Student: The target is a BrnT family toxin from Treponema: MTVFSSDDTCEWDSEKNLINIKKHHLSFETASKVFLDPLFLEIPDEEHSETEQRYQGFGNINGIAVVTVFYTERCSDGKERHRLISARGLDPQEKKAYDEFIKSYTGTN

The starting nanobody, numbered sequentially along its chain, is: QVQLQESGGGLVQPGGSLRLSCAASGSVDGILNTGWYRQPPGKQREWVATILRHGYAVYADSVKGRFAISRDNAKNTVYLQMNDLKPEDTAVYYCNALTRSSRSWGQGTQVTVSS

Structure prediction before any mutation:
């Protein structure tokens, strides 16, 4: 069942959200707030873009946690949304790259 | 909503340069990232580069050192400077803008690199 975020910018499958919470301890409602980060960085998700373009994004939620989200785009009833597929914390290589990105912008840790 | 218009494509010899422009209009204050993708003849669209509003840029390995993405916030325009062009850079180049809630694509501009 498709569920919409409270600000109506994202959507997701309710069963995938339950799986993501159990696996990564992160709800899609919480993860959707990553798009509020003005330093949100998107790169393509080339491994999963065979039938539709998928994307991977990186950002900070409420200044507290850095996460990565995997998503695609949907439009229904004239309203565009990011459709979340999965979301998790960063692995060590991702964290290193993200910290270098933040350092280049802010000049500090 | 954001509307995008690419320009600057054309025919160029190997080793040459082109500068692509992506002019944004509409709700431009909501743009998080602007990027360039390209679709070579008979191939899938592939990512080229992305730039954030404040100027941080990332590149695909195939174009690092040859392409430079930049932006002019006063003009709401993103540029792709393409140097040392090769025949494999031949493609339709599309710009793309990501906001919190949506994504917009331009119509594309053709770049052809041949002798």
């Amino acid at each position: 069942m498709t569920v919409f975020s409270s600000d109506d910018t994202c959507e997701w499958d309710s069963e995938k959200n339950l799986i993501n919470i159990k696996k990564h301890h992160l709800s899609f409602e919480t993860a959707s707030k990553v798009f509020l980060d003005p330093l949100f960085l998107e790169i393509p998700d080339e491994e999963h873009s065979e039938t539709e373009q998928r994307y991977q994004g990186f950002g900070n939620i409420n200044g507290i946690a850095v996460v990565t989200v995997f998503y695609t785009e949907r439009c229904s009833d004239g309203k565009e949304r990011h459709r979340l597929i999965s979301a998790r914390g960063l692995d060590p290589q991702e964290k290193k790259a993200y910290d270098e990105f933040i350092k280049s912008y802010t000049g500090t840790n | 909503q954001v509307q995008l218009q690419e320009s600057g494509g054309g025919l160029v010899q190997p080793g040459g340069s082109l500068r692509l422009s992506c002019a944004a209009s509409g709700s431009v204050d909501g743009i998080l990232n602007t990027g360039w993708y390209r679709q070579p003849p008979g191939k899938q669209r592939e990512w080229v580069a992305t730039i954030l509003r404040h100027g941080y840029a990332v590149y695909a390995d195939s174009v690092k050192g040859r392409f430079a993405i930049s932006r002019d916030n006063a003009k709401n325009t993103v540029y792709l400077q393409m140097n040392d062009l090769k025949p494999e850079d031949t493609a339709v180049y599309y710009c793309n803008a990501l906001t919190r809630s949506s994504r917009s694509w331009g119509q594309g501009t053709q770049v052809t690199v041949s002798s």

Tutor: All the structures and binding outcomes here are predicted rather than measured.

Student: What does Arg100→Gly do in the nanobody's CDR3?

Tutor: Arg100 lies against the target's Phe35 and Leu36, and its backbone hydrogen-bonds to the target's His82. The mutant comes out behind the starting design in the prediction. Glycine keeps the backbone bond but loses the packing, which suggests the side chain matters too.

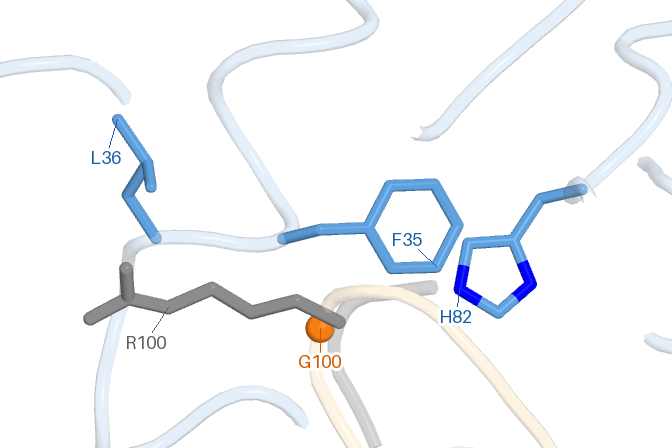
Arg100→Gly near Phe35, Leu36 and His82, with the old side chain gray, the new one orange and target residues blue. Here and below, any dashes link polar atoms that lie close in one sampled model; the text follows the consensus of the predictions, so the two can differ.

Student: And Leu98→Val, in the same loop?

Tutor: Leu98 rests on the target's Phe40 and Glu42. Valine scores above it, making this design the incumbent, the best so far. Val98 touches only Glu42, while the binder's Ser101 gains a backbone-to-backbone hydrogen bond with the target's Arg81. The shorter side chain may let the loop settle closer.

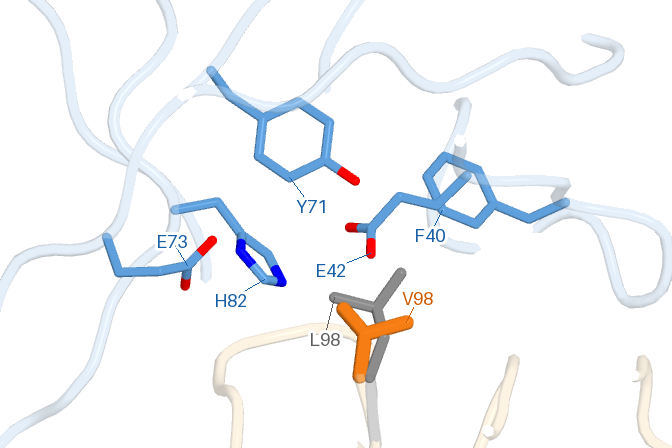
Leu98→Val with the target's Phe40, Glu42 and His82.

Student: With Val98 in place, how does Arg100→Phe fare?

Tutor: Arg100 now has a salt bridge to the target's Asp7 alongside its earlier contacts. The mutant is far less likely to bind, by the model, and no reliable complex emerges. A rigid, uncharged ring may be a poor substitute for a flexible, positive chain, even beside hydrophobic residues.

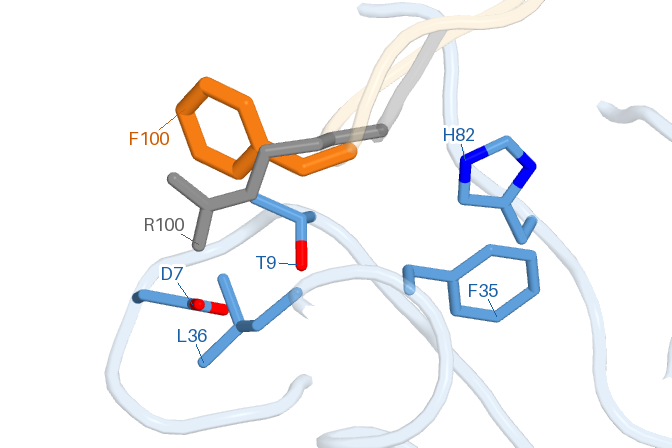
Arg100→Phe with the target's Asp7, Phe35 and Leu36.

Student: What about His54→Tyr in CDR2?

Tutor: His54 leans on Tyr105, in a helix of the target. The two designs come out about level, so the incumbent stays. Tyrosine keeps that contact and also reaches the target's Leu39, to no evident benefit.

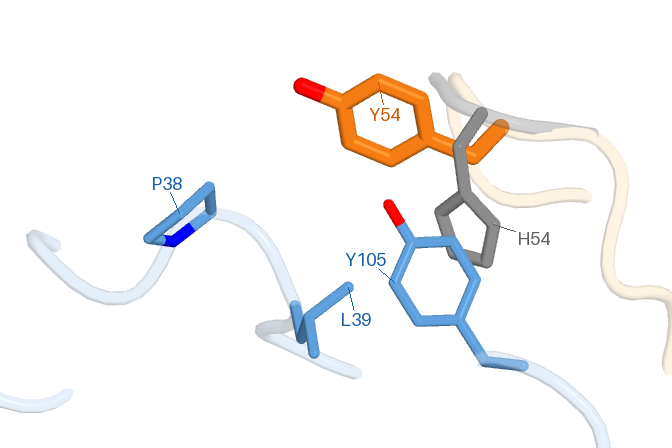
His54→Tyr with the target's Leu39 and Tyr105.

Student: Suppose the trial is His54→Val + Arg100→Lys.

Tutor: His54 again starts on the target's Tyr105, and Arg100 on its Asp7, Phe35, Leu36 and His82. This pair comes out ahead in the prediction, and both mutations are carried forward. Val54 touches Leu39 and Tyr105. Lys100 gives up Asp7 and Leu36, but packs against the target's Thr9 and Phe35 and keeps the backbone bond. The binder's Leu32 also gains Phe35, and its Val58 gains the target's Leu41. Better hydrophobic packing may explain the result, though neither mutation can be credited alone.

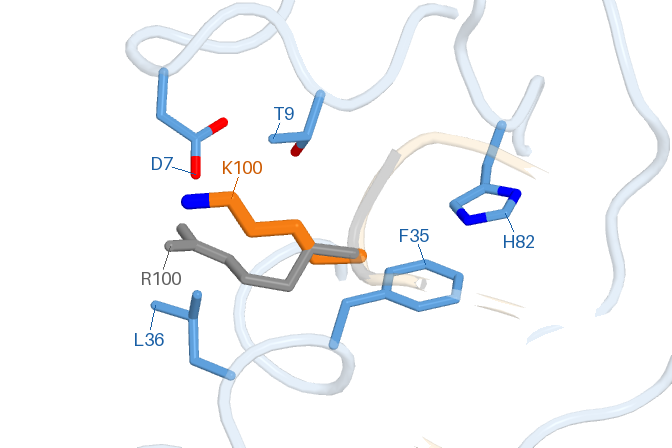
Arg100→Lys with the target's Asp7, Thr9, Phe35 and His82.

Student: How does Thr50→Tyr + Thr99→Glu compare with that?

Tutor: Thr50, in CDR2, only grazes the target's Leu41 and Glu42, while Thr99, in CDR3, bonds through its backbone to the target's His82. The pair scores below the incumbent. Tyr50 hydrogen-bonds to Glu42, Glu99 keeps the backbone bond, and the binder's Arg53 reaches the target's Pro38. However, the binder's Lys100 loses Phe35 and its Ser101 loses a bond to His82, so a disturbed CDR3 may outweigh the gains.

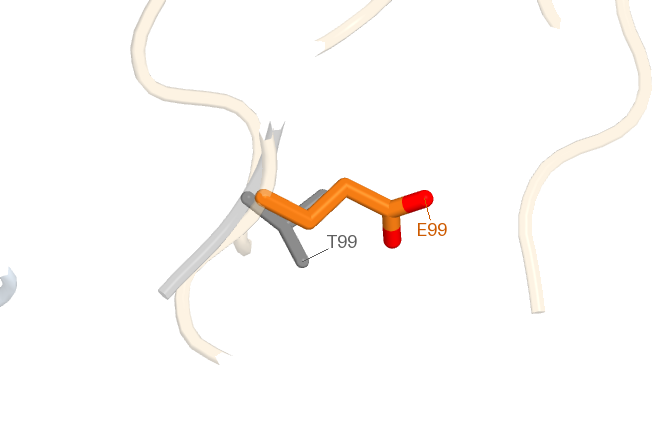
Thr99→Glu, with no target residue near enough to be drawn.

Student: What happens with Asn33→Ser + Arg103→Lys?

Tutor: Asn33, in CDR1, hydrogen-bonds to the target backbone at Phe40 and Glu42. Arg103, in CDR3, forms salt bridges with the target's Glu42 and Glu73, packs on Glu73 and Tyr55, and hydrogen-bonds to that tyrosine. The mutant falls far behind, and the model cannot place it with confidence. Serine is shorter and lysine has fewer hydrogen-bond donors, so either could weaken a polar anchor.

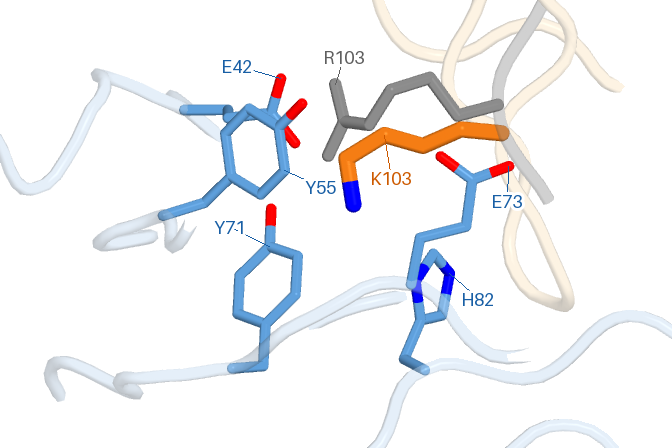
Arg103→Lys with the target's Glu42, Tyr55 and Glu73.

Student: And Val98→Tyr + Ser101→Ala?

Tutor: The binder's Val98 touches the target's Glu42. Its Ser101 rests on Thr9 and makes backbone bonds with Arg81 and His82 of the target. This variant scores far below the incumbent, with no dependable docking. A large ring may crowd a spot that suits valine, but the loss of serine's hydroxyl could also contribute.

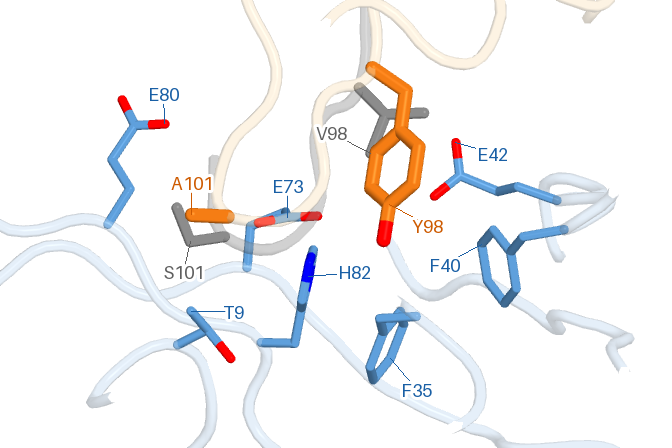
Val98→Tyr + Ser101→Ala with the target's Thr9, Phe40, Glu42 and His82.

Student: What does Ser101→Gln do by itself?

Tutor: It replaces the same serine, which contacts the target's Thr9, Arg81 and His82. By the model, the mutant is less likely to bind. Gln101 still touches Thr9, but the backbone bonds disappear, as does the packing of the binder's Lys100 on Thr9 and Val58 on Leu41. A longer side chain may push the loop away from the target's strand.

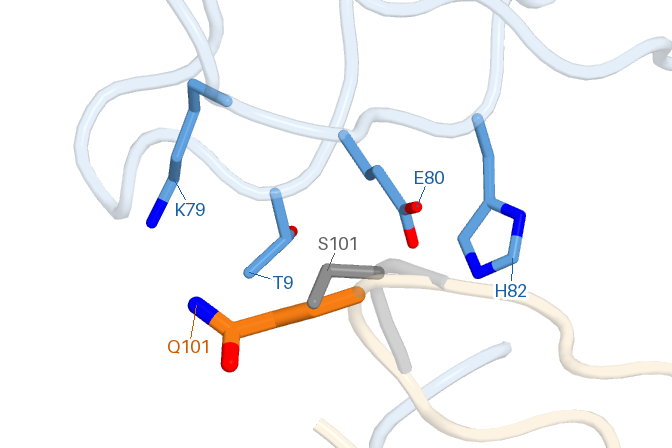
Ser101→Gln with the target's Thr9, Glu80 and His82.

Student: Back in CDR2, how about Thr50→Glu + Leu52→Trp?

Tutor: Thr50 brushes the target's Leu41 and Glu42, and Leu52 sits against its Leu39, Leu41 and Phe101. The pair lands far behind in the prediction, without a trustworthy binding mode. Glutamate could be repelled by Glu42, and tryptophan could be too bulky; this trial cannot separate the two.

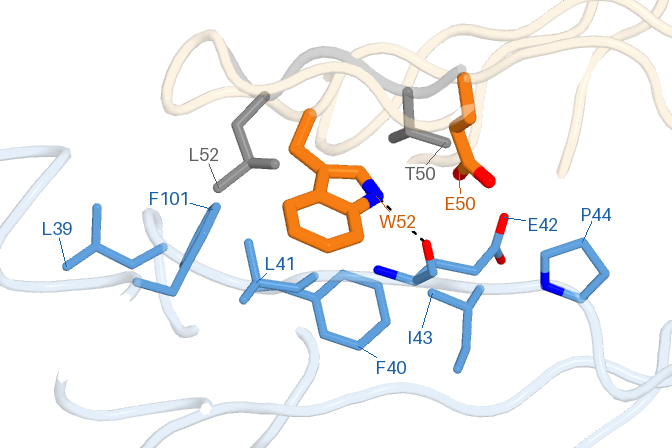
Leu52→Trp + Thr50→Glu with the target's Leu39, Leu41, Glu42 and Phe101.

Student: What comes of Leu32→Ser + Ser101→Lys?

Tutor: Leu32, in CDR1, packs against the target's Phe35 and Phe40, while Ser101 holds the backbone bonds to its Arg81 and His82. The result is far below the incumbent, and the placement is uncertain. Plausibly, serine leaves the aromatic rings uncovered, lysine displaces the loop, or both.

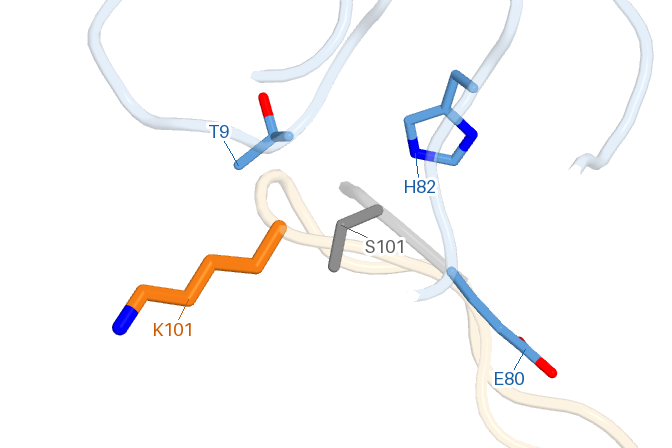
Ser101→Lys with the target's Thr9, Glu80 and His82.

Student: And if the mutations are Asn33→Leu + Tyr56→Glu?

Tutor: Asn33 bonds to the target backbone at Phe40 and Glu42, and Tyr56, in CDR2, touches the target's Phe101. The model makes this variant much less likely to bind. Leu33 packs on Phe40 and Glu42, but its side chain cannot hydrogen-bond. Glu56 puts a charge against the target's Phe101 and Tyr105. The binder's Leu52, Val98 and Ser101 also lose contacts. Both mutations look chemically mismatched, though their shares are unknown.

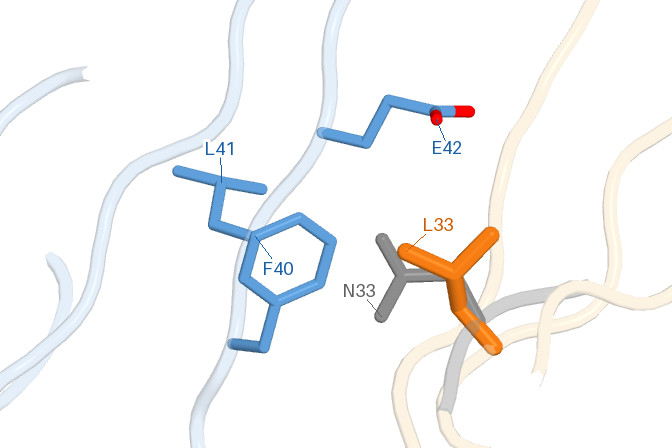
Asn33→Leu with the target's Phe40, Leu41 and Glu42.

Student: Where does Leu32→Val land?

Tutor: Leu32 spans the target's Phe35 and Phe40. Valine scores far below it. Val32 reaches only Phe40, and the binder's Lys100 loses Phe35 too, while Val98 loses the target's Glu42. CDR2 picks up contacts with the target's Pro38, Phe40 and Ser104, which do not compensate. Hydrophobicity alone seems insufficient here; leucine's reach and shape probably matter.

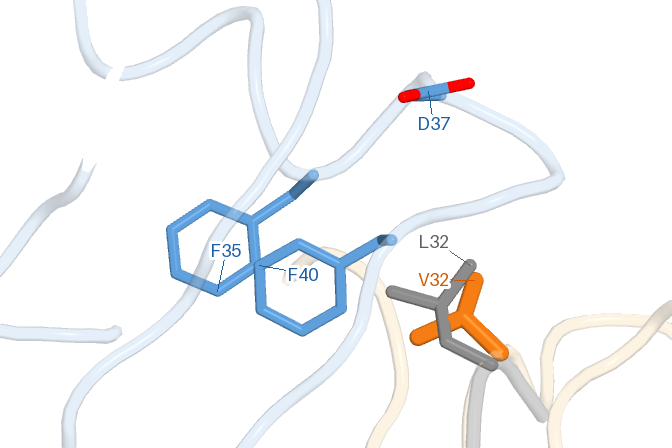
Leu32→Val with the target's Phe35, Asp37 and Phe40.

Student: What about Arg103→Leu?

Tutor: Arg103 engages the target's Glu42, Glu73 and Tyr55. The mutant comes out far behind, and no convincing complex is predicted. Leucine offers neither charge nor side-chain hydrogen bonds, so it presumably leaves those glutamates without a partner.

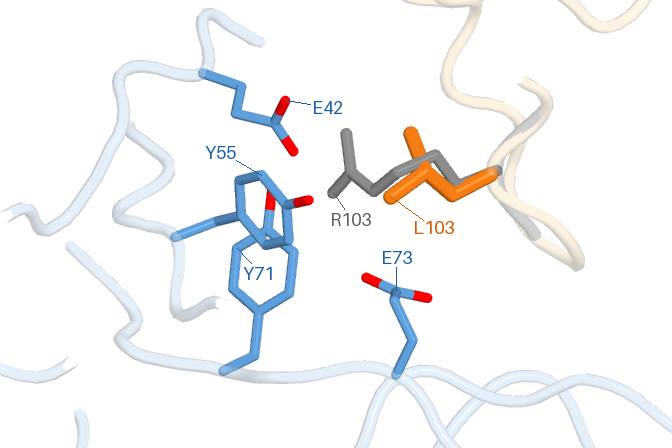
Arg103→Leu, overlaid on the incumbent's pose, with the target's Glu42, Tyr55 and Glu73.

Student: How does Asn33→Gly do?

Tutor: It removes the amide that bonds to the target backbone at Phe40 and Glu42. Predicted binding becomes far less likely. Gly33 has no stable target contact, and the binder's Leu52, Val58 and Val98 lose packing, although its Val54 gains the target's Phe101. The asparagine appears to help hold the surrounding interface in register.

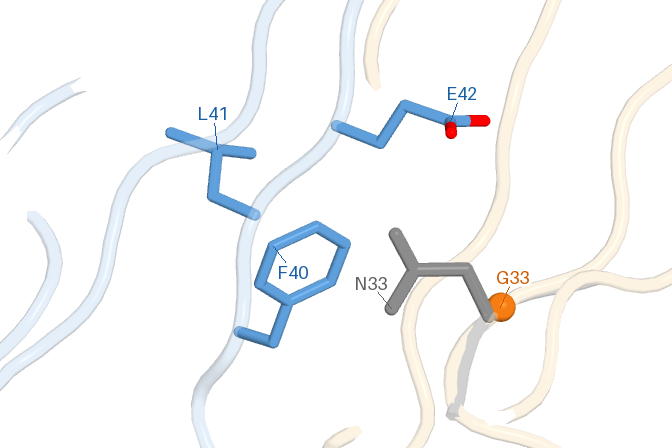
Asn33→Gly with the target's Phe40, Leu41 and Glu42.

Student: And Arg103→Ile?

Tutor: The starting point is again arginine's network with the target's Glu42, Glu73 and Tyr55. Isoleucine scores far below the incumbent, leaving the model unsure where the nanobody sits. As with leucine, a short hydrocarbon seems unable to satisfy this acidic patch.

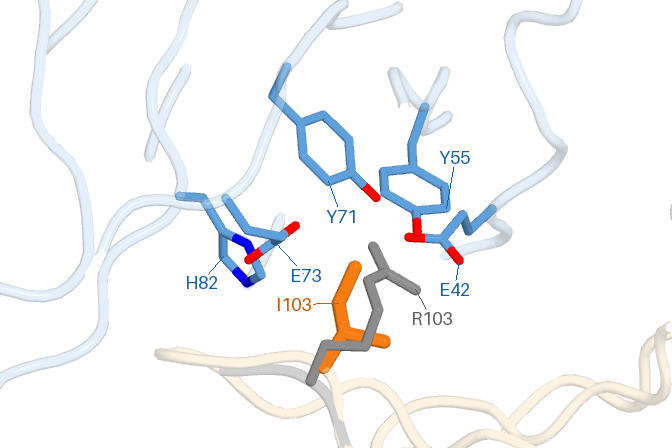
Arg103→Ile, overlaid on the incumbent's pose, with the target's Glu42, Tyr55 and Glu73.

Student: What does Leu52→Asn + Tyr56→Trp do?

Tutor: Leu52 contacts the target's Leu39, Leu41 and Phe101, and Tyr56 touches only Phe101. The pair comes out ahead in the prediction and becomes the incumbent. Asn52 hydrogen-bonds to the target backbone at Leu39 and Phe40 while still touching Leu41. Trp56 spreads across the target's Leu39, Leu41, Tyr98, Phe101, Ile102 and Tyr105. The binder's Asn33 gains Leu41 and its Val58 gains Phe101, though its Val98 loses Glu42. Tryptophan may take over the hydrophobic patch while asparagine satisfies the exposed backbone, but neither is tested alone.

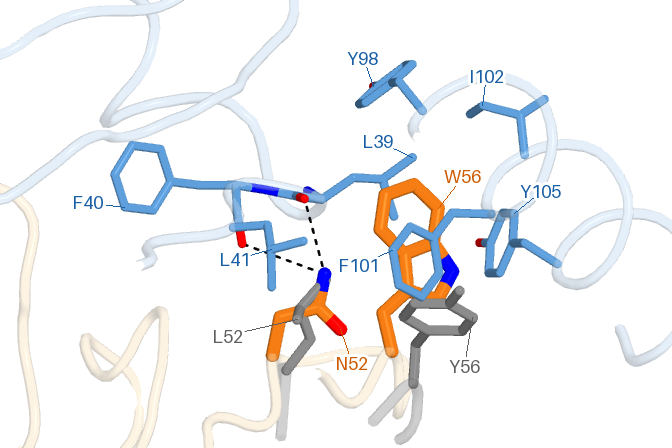
Tyr56→Trp + Leu52→Asn with the target's Leu39, Phe40, Leu41, Tyr98, Phe101, Ile102 and Tyr105.

Student: On that design, how does Leu32→Phe + Arg103→Lys fare?

Tutor: Leu32 covers the target's Phe35 and Phe40, and Arg103 holds its Glu42, Glu73 and Tyr55. The variant scores far below the incumbent. Phe32 touches Phe35 and the target's Pro38 but misses Phe40. Lys103 keeps the salt bridges and packing, yet lacks the hydrogen bond to Tyr55. The binder's Asn52 also loses its bond to Phe40 and its packing on Leu41. Either mutation could be responsible, so charge alone may or may not suffice at 103.

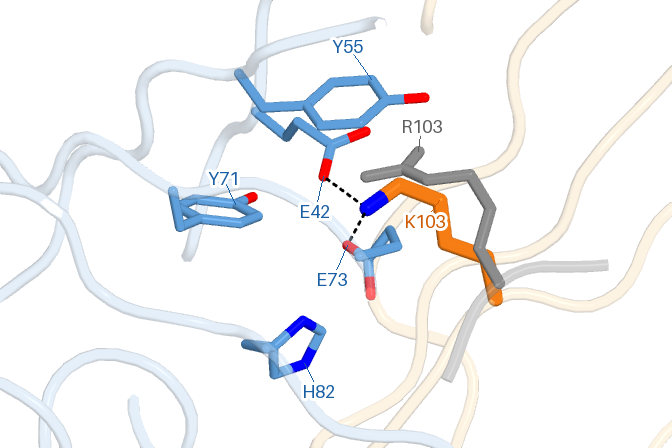
Arg103→Lys with the target's Glu42, Tyr55 and Glu73.

Student: Which design is best overall?

Tutor: The one carrying Leu52→Asn + His54→Val + Tyr56→Trp + Leu98→Val + Arg100→Lys. It comes out far ahead of the start in the prediction, with a confidently modelled interface.

Its sequence is: QVQLQESGGGLVQPGGSLRLSCAASGSVDGILNTGWYRQPPGKQREWVATINRVGWAVYADSVKGRFAISRDNAKNTVYLQMNDLKPEDTAVYYCNAVTKSSRSWGQGTQVTVSS

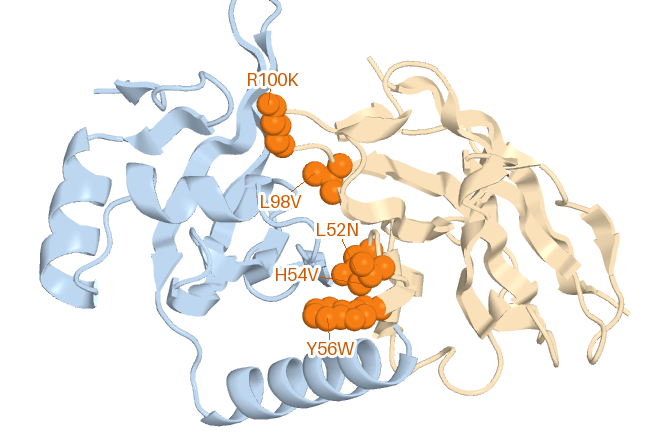
The final complex, with the target pale blue, the binder pale orange and side chains that differ from the start as orange spheres.

Student: So what does this target want from a binder?

Tutor: The predictions favor side-chain amides, Asn33 and Asn52, bonding to the target backbone from Leu39 to Glu42, and Arg103 facing the target's Glu42, Glu73 and Tyr55. Around these polar anchors they favor well-fitted hydrophobic residues: Leu32 across the target's Phe35 and Phe40, and Trp56, supported by Val54 and Val58, on the patch between its Leu39 and Leu41 and the helix bearing Phe101 and Tyr105.

In CDR3, they favor a compact Val98, a long, positive side chain at 100, and Ser101, whose small size seems to permit backbone bonds with the target's Arg81 and His82.

They argue against removing the amide at binder position 33, shortening Leu32, putting hydrocarbons at 103, using glycine or phenylalanine at 100, or lengthening 101. Bulk at 50, 52 or 98 and acids at 50, 56 or 99 also look unfavorable, though that evidence comes only from paired mutations.